# Shaping a minibinder against a Uma2 family endonuclease

The target was a Uma2 family endonuclease from Chryseolinea.

Target sequence: MKTLHSNPSKILTLEEFLQLEETNTPCELINGELIMSPTPTFEHQTILGRLHVLFFHAAESTGGNACLSPFDLHIDERNVFQPDLMYLSPAKKTFITPRGIKGPPDIAVEILSPSNRHTDISDKKEGYLRLGVSEYWIVDPPRKNITIFTPASGEEIPLRVFAGNDEVTSTVFPTLRFKADTIFPA

Starting binder sequence: MINKMTEKEAKHVVKAIKNVLLYRKKYLEAEAAGDEKEAKRWSAILEQGQYNLEDMLIETLFP

Predicted starting complex, target first:
């Protein structure tokens, strides 16, 4: 098996292509380890799409920005993440560059997939909080909930878990309001 | 069948265990105080912490 630093060029049958889902880029750097992002599932993309529409409309009214993956967030020299979704308030417009976000967004969102390693998810949480992201959101599709962490709550204690008919709100994104179930497919 | 944990993996598992124990303590304190809203909040936090620990154990021990 070739290392992650080796990218063979080859032509694949449809059957071979369908079996490469976990090796298809984009990539992240997590505590110095190059982590390849597998092809997302339909459920993941549906949740992301619904949440992006909510973020986009809520941000547009105040001059904020919603940023959809893939797009780099620079944490430090050993960590470059690609959150599924980010929100930047108008005050943070200067962090936006053509090739990445260079500074803490107000919100970073990760939607869990079956191929995610939970140790990598834990390392990313540490990285987001260390960078100073105001709210870090973990979306759990099988359990249909949203967990929010803040720098004040630290990596150990989430601020809150939203599920079902809970109204999701955010102090740093005051125009955003939606029922938690809205983003999860039936 | 059961895989050996790396040192990195073990540190994350220990942290996840610590979190579950902390959340359970907070839940029980809220229950004892009769604070229904806080108990409900901690119950949801505890439940998610338990899922995280279970997923992490499955991932590391049964890859």
């Amino acid at each position: 098996m070739k290392t992650l630093h080796s990218n063979p060029s080859k032509i694949l049958t449809l059957e071979e292509f369908l079996q490469l889902e976990e090796t298809n880029t984009p990539c992240e750097l997590i505590n110095g380890e190059l982590i390849m992002s597998p092809t997302p599932t339909f459920e993941h993309q549906t949740i992301l799409g619904r949440l992006h529409v909510l973020f986009f409309h809520a941000a547009e009214s105040t001059g904020g920005n919603a940023c959809l993956s893939p797009f780099d967030l620079h944490i430090d020299e050993r960590n470059v993440f690609q959150p599924d979704l980010m929100y930047l308030s108008p005050a943070k417009k200067t962090f936006i560059t053509p090739r990445g976000i260079k500074g803490p967004p107000d919100i970073a969102v990760e939607i869990l997939s079956p191929s995610n390693r939970h140790t990598d998810i834990s390392d990313k949480k540490e990285g987001y909080l260390r960078l100073g992201v105001s709210e870090y959101w973990i979306v759990d599709p099988p359990r249909k909930n949203i967990t929010i962490f803040t720098p004040a709550s630290g990596e150990e204690i989430p601020l809150r878990v939203f599920a079902g008919n809970d109204e999701v709100t955010s102090t740093v994104f005051p125009t955003l309001r939606f029922k938690a179930d809205t983003i999860f497919p039936a | 069948m059961i895989n050996k944990m790396t040192e990195k993996e073990a540190k994350h598992v220990v942290k996840a265990i610590k979190n579950v124990l902390l959340y359970r303590k907070k839940y029980l304190e809220a229950e004892a105080a009769g604070d229904e809203k806080e108990a409900k909040r901690w119950s949801a936090i505890l439940e998610q912490g338990q899922y995280n620990l279970e997923d992490m154990l499955i991932e590391t021990l049964f890859p």

Every structure and binding outcome described here was computed rather than measured.

## Helix 2 beside target R143 and H118

The first step combined two binder edits, A16→Q in helix 1 and Y51→E in helix 2. A16 had no lasting contact with the target, while Y51 lay against target R143. The prediction was that the pair left the binder holding the target far less tightly.

Q16 found no partner, and E51 stayed against target R143 and formed a salt bridge with it. That attractive charge pair was evidently not enough, though this step alone could not divide the blame. The starting design remained the baseline, the best design so far.

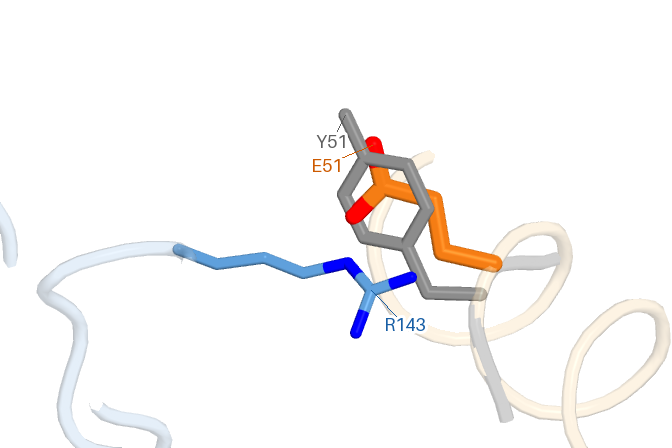
Binder edit Y51→E beside target R143, with the old side chain in gray, the new one in orange and the target in blue. Each close-up shows one of several predicted models, with close polar atoms joined by dashes; some don't hold up in repeat predictions, and the text doesn't count them.

Next came M56→Q and E59→D. Binder M56 rested on target H118, while E59 touched target R117 and H118 and hydrogen-bonded to both the side chain and backbone of H118. For predicted binding, the pair was detrimental, and it was dropped.

Both new residues still touched target H118, but D59 lacked the backbone bond and the R117 contact, and binder H12 lost its hydrogen bond to target D123. Aspartate's shorter reach or glutamine's more polar surface could each have contributed.

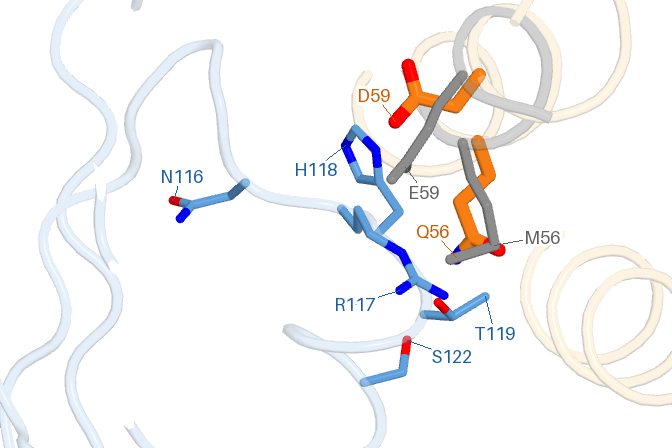
Binder edits E59→D and M56→Q, with target R117, H118 and T119.

The following step made a single edit, E59→L, replacing the same glutamate that lay along target R117 and H118. Predicted affinity showed no real departure from the baseline, so E59 stayed.

L59 kept only the R117 contact, and binder H12 lost its hold on target T119 and D123. Meanwhile, binder T60 settled against target H118, and binder D55 traded its H118 contact for a salt bridge with target R117. These adjustments may have offset the losses, suggesting that the hydrogen bonds of E59 were replaceable.

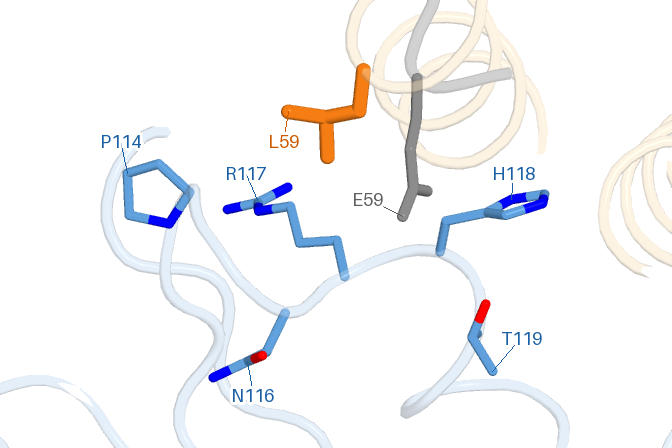
Binder edit E59→L near target N116, R117 and H118.

## The target loop around E156

Binder N19, which leaned on target E156, and Y51, the partner of target R143, were then changed together as N19→R and Y51→Q. By the predictions, this was likely a large setback, and neither edit was kept.

R19 formed a salt bridge with target E156 and a hydrogen bond to the E155 backbone, but also approached the positive target K125. Q51 touched and hydrogen-bonded to target R143. Elsewhere, binder K15 lost its bridge to target E155, and binder Q48 lost its bonds to target D140 and N145. The new interactions may have been worth less than those they displaced.

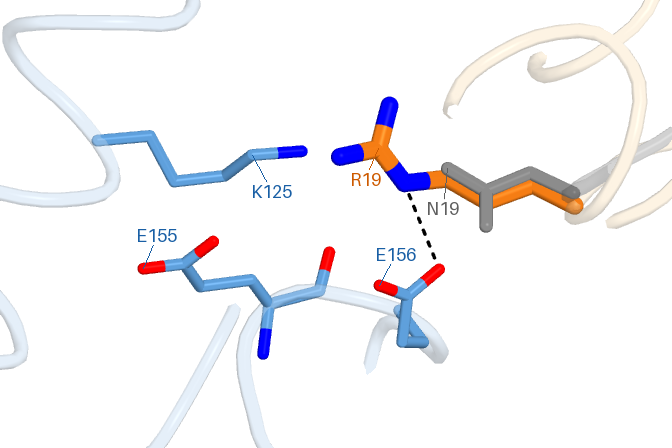
Binder edit N19→R with target K125, E155 and E156.

Another step paired Y23→W with A44→I. Binder Y23 lay across target E156, I157 and P158 and hydrogen-bonded to the E156 backbone, whereas A44 only grazed target V161. As modelled, the edits probably left the binder gripping far less tightly, and both were discarded.

The binder could no longer be placed reliably on the target, so there were no new contacts to interpret. Both edits added bulk, and tryptophan lacks tyrosine's hydroxyl, which made crowding or a lost hydrogen bond plausible but unconfirmed causes.

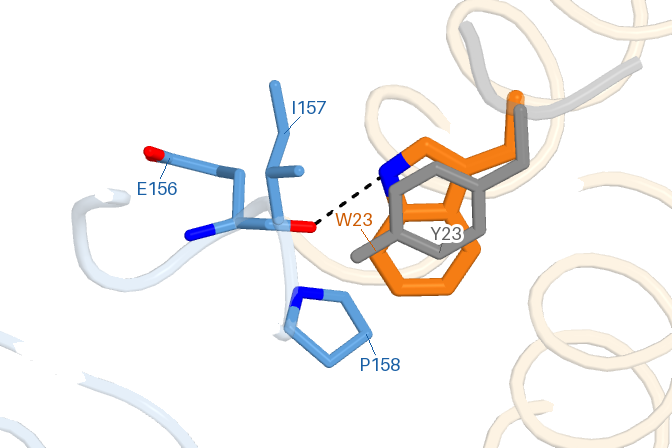
Binder edit Y23→W beside target E156, I157 and P158.

## The patch of target D140, R143 and N145

Y51→E then returned on its own, again replacing the binder ring that rested on target R143. For computed binding, the edit was detrimental, and the tyrosine stayed.

E51 again formed the salt bridge, while binder Q48 lost its hydrogen bond to target D140. An aromatic ring can lie against arginine's flat charged group at less cost in shed water than a carboxylate pays, which may explain why no design lacking Y51 fared well. The decline was smaller than in the first step, suggesting that A16→Q had done harm of its own.

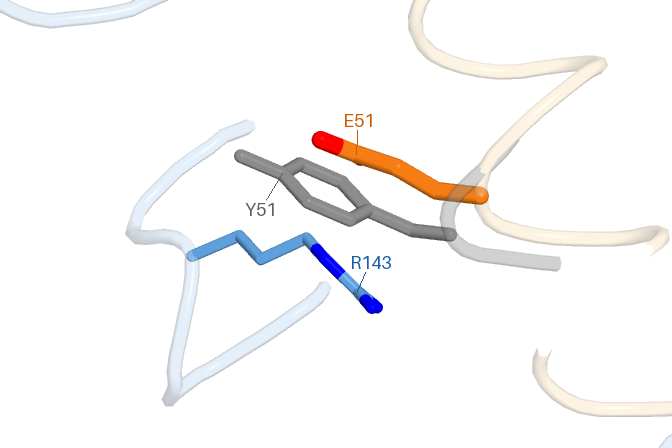
Binder edit Y51→E with target R143.

The edit Q48→G removed the binder side chain that hydrogen-bonded to target D140 and N145. Modelled affinity declined from the baseline, which was retained.

G48 made no stable contact, and a new salt bridge between binder E9 and target R117 did not make up the difference. Glutamine's amide can both donate and accept hydrogen bonds, which probably suited this polar patch. Glycine also tends to loosen a helix.

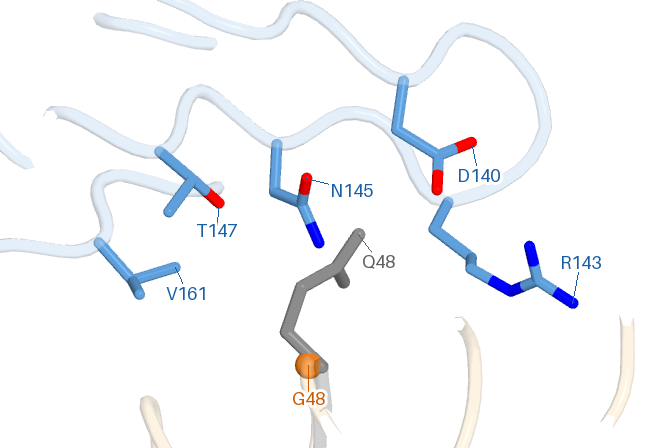
Binder edit Q48→G facing target D140, R143 and N145.

## The target stretch from R117 to E126

In helix 1, K8→F and E9→P were tried together. Binder K8 formed a salt bridge with target D123 while sitting near the like-charged R117, and binder E9 touched target T119. The pair was likely a wash for predicted binding and was not adopted.

Neither new residue held a contact, and the binder shifted on the target. Binder H12 lost its contacts, while K15 gained one with target E156 and D55 bridged to target R117. The shifted arrangement seemed to compensate, so neither K8 nor E9 appeared essential.

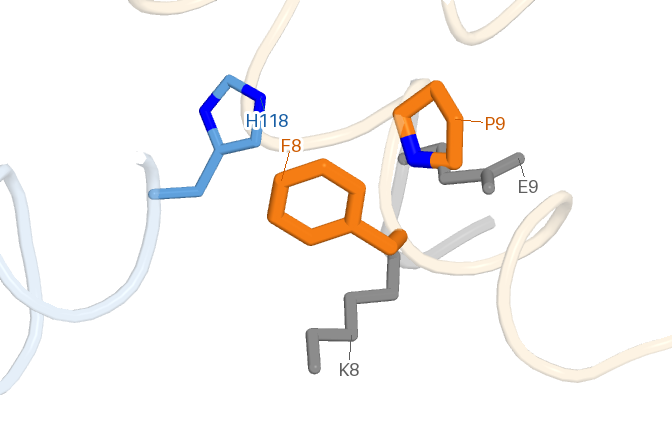
Binder edits K8→F and E9→P near target H118, with the old binder laid onto the new pose.

The next step introduced Q48→K and E59→R. Binder Q48 had bonded to target D140 and N145, and E59 had engaged target R117 and H118. According to the prediction, these edits left the binder attached far less tightly, and they were set aside.

No trustworthy placement of the binder emerged. Lysine cannot accept hydrogen bonds as glutamine does, and an arginine at binder position 59 might have repelled target R117, but the two effects could not be separated.

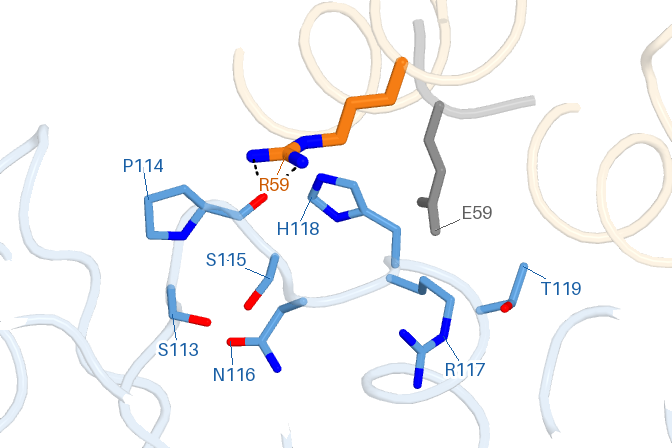
Binder edit E59→R beside the target segment from S113 to T119.

H12→Y changed a binder residue that touched target T119 and S122 and hydrogen-bonded to D123. For predicted binding, the edit was beneficial, and this design became the baseline.

Y12 lay against target T119, S122, D123 and E126, with hydrogen bonds to both D123 and E126. The longer aromatic side chain probably covered more of this target helix while bringing its hydroxyl within reach of the acidic groups. It extended the interface without giving up any of histidine's partners.

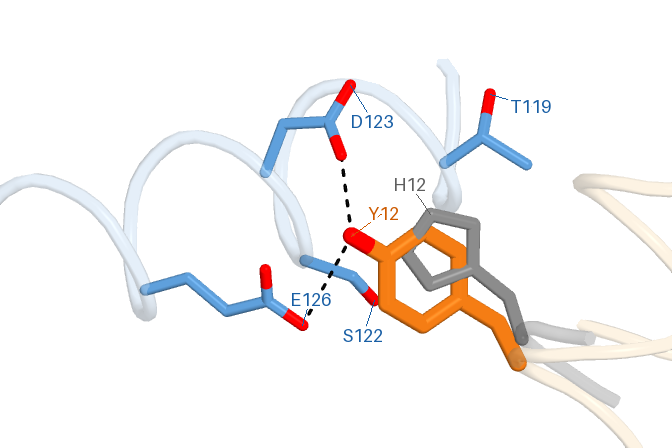
Binder edit H12→Y against target T119, S122, D123 and E126.

On that baseline, K15→R replaced a binder lysine that formed salt bridges with target E126 and E155. Computed affinity was essentially unchanged, so K15 remained.

R15 kept the bridge to target E126 and exchanged E155 for E156, which it also leaned against. With several acidic residues nearby, either long, positive side chain could apparently find partners.

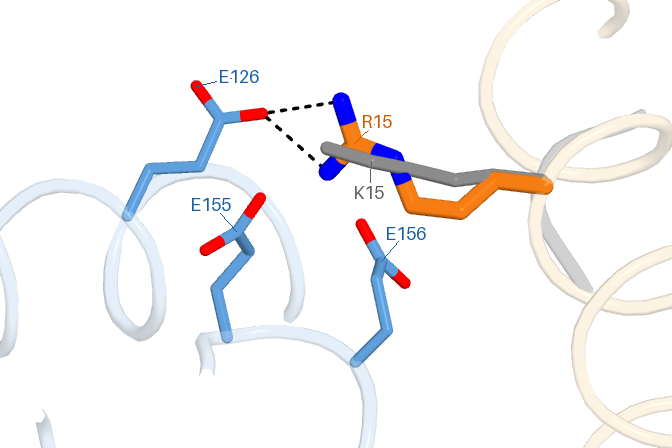
Binder edit K15→R among target E126, E155 and E156.

Y12→W and K15→N followed, altering both the binder tyrosine that spanned target T119 to E126 and the lysine that bridged to target E126 and E155. The predictions marked this as a likely major setback, and the baseline stood.

W12 touched only target H118 and S122, N15 had no persistent contact, and binder E59 lost its bond to the target H118 backbone. Both edited positions had thus let go of their acidic partners, a plausible cause, although neither edit was tested alone.

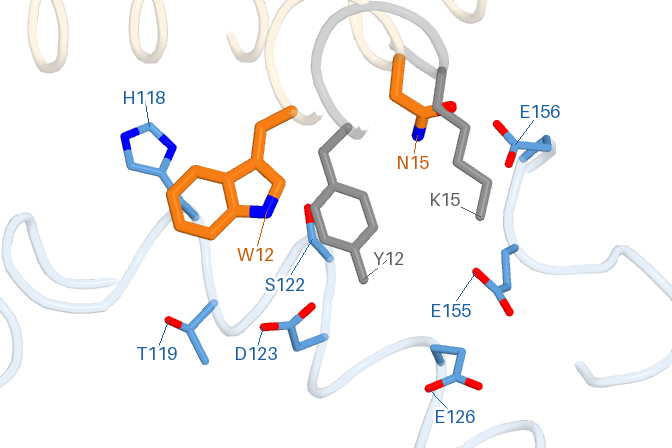
Binder edits Y12→W and K15→N, with target H118, S122, D123, E126 and E155.

## Helix 2 near target I157 and I121

A further step combined W42→F and S43→A. Binder W42 rested on target I157, and S43 had no regular contact with the target. In the prediction, the pair probably left the binder holding on more tightly, and both edits joined Y12 in the baseline.

F42 still rested on target I157, and A43 made no contact. Binder R41 gained a hydrogen bond to the target P158 backbone, while N19 lost its contact with target E156. The smaller ring may have fitted the loop better, or alanine may have steadied the helix, so the credit belonged to the pair.

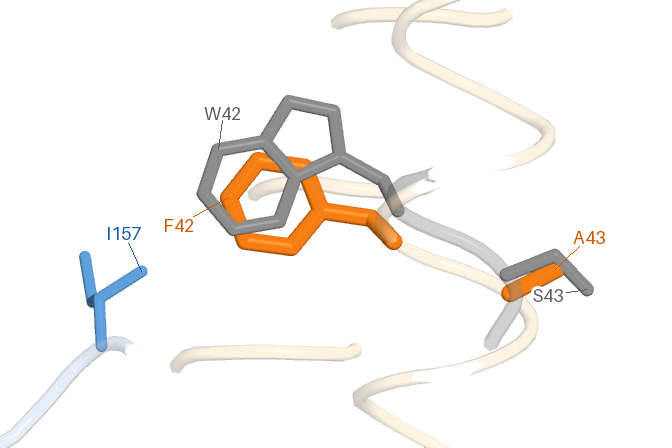
Binder edits W42→F and S43→A, with target I157.

N52→L then replaced a binder asparagine that, in this baseline, touched target I121. Predicted affinity improved, and the edit was carried forward.

L52 only brushed target L112, H118, D140 and R143. Binder N19 regained its contact with target E156, and binder D55 no longer sat close to the like-charged target D140. Such light contacts did not clearly explain the gain, though leucine favors helices and is easier to bury than asparagine.

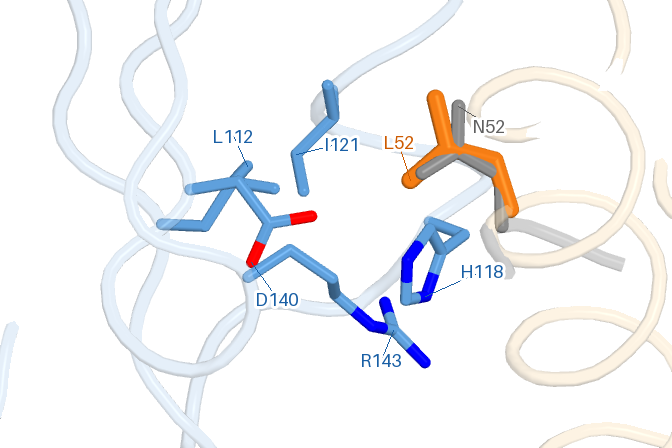
Binder edit N52→L amid target L112, H118, I121, D140 and R143.

## Helix 1 at position 10

A10→K put a positive charge at a binder position with no sustained target contact. For modelled binding it was likely a wash, and A10 stayed.

K10 did not engage the target either, which probably explained the result. Binder K8 gained a salt bridge with target D120, to no evident benefit.

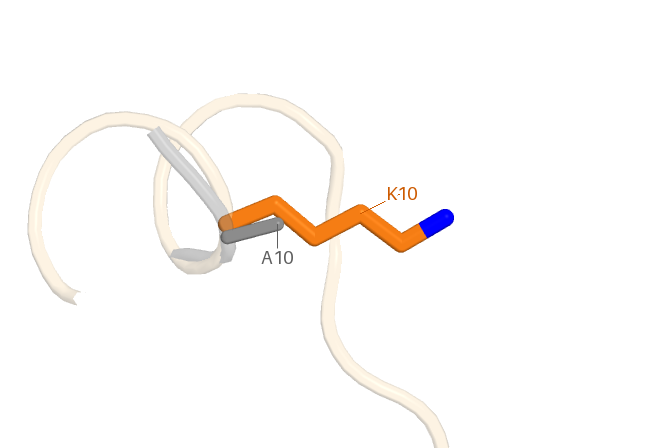
Binder edit A10→K, with no target residue close enough to be drawn.

## The whole interface

The best design carried H12→Y, W42→F, S43→A and N52→L. It was predicted to bind far better than the start, and its interface was modelled with confidence.

Final binder sequence: MINKMTEKEAKYVVKAIKNVLLYRKKYLEAEAAGDEKEAKRFAAILEQGQYLLEDMLIETLFP

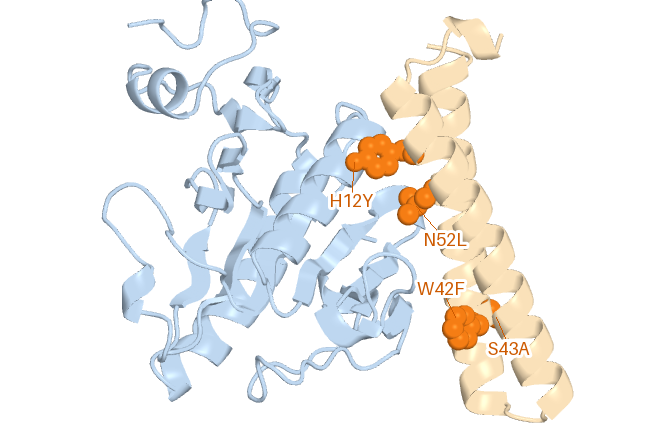
The final complex, with the target in pale blue, the binder in pale orange and the side chains changed by H12→Y, W42→F, S43→A and N52→L as orange spheres.

On binder helix 1, the predictions favored tyrosine at position 12, covering the target helix and bonding to D123 and E126, and a long positive side chain at 15 for the neighboring acids. The target loop from E156 to P158 was held by binder N19, L22, Y23, F42 and I45, a largely hydrophobic set, with R41 bonding to the target backbone.

On helix 2, they favored phenylalanine at 42 together with alanine at 43, glutamine at 48 for target D140 and N145, tyrosine at 51 against target R143, and leucine at 52. Binder D55, M56 and E59 surrounded target H118, although position 59 also tolerated leucine. Binder positions 8 to 10 accepted the edits tried.

The predictions argued against glycine at 48 and glutamate at 51. They also disfavored, as pairs, more bulk at 23 and 44, positive charges at 48 and 59, W12 with N15, R19 with Q51, and Q56 with D59. A new salt bridge was no guarantee of better predicted binding, and the gains came from uncharged replacements that left most existing contacts in place.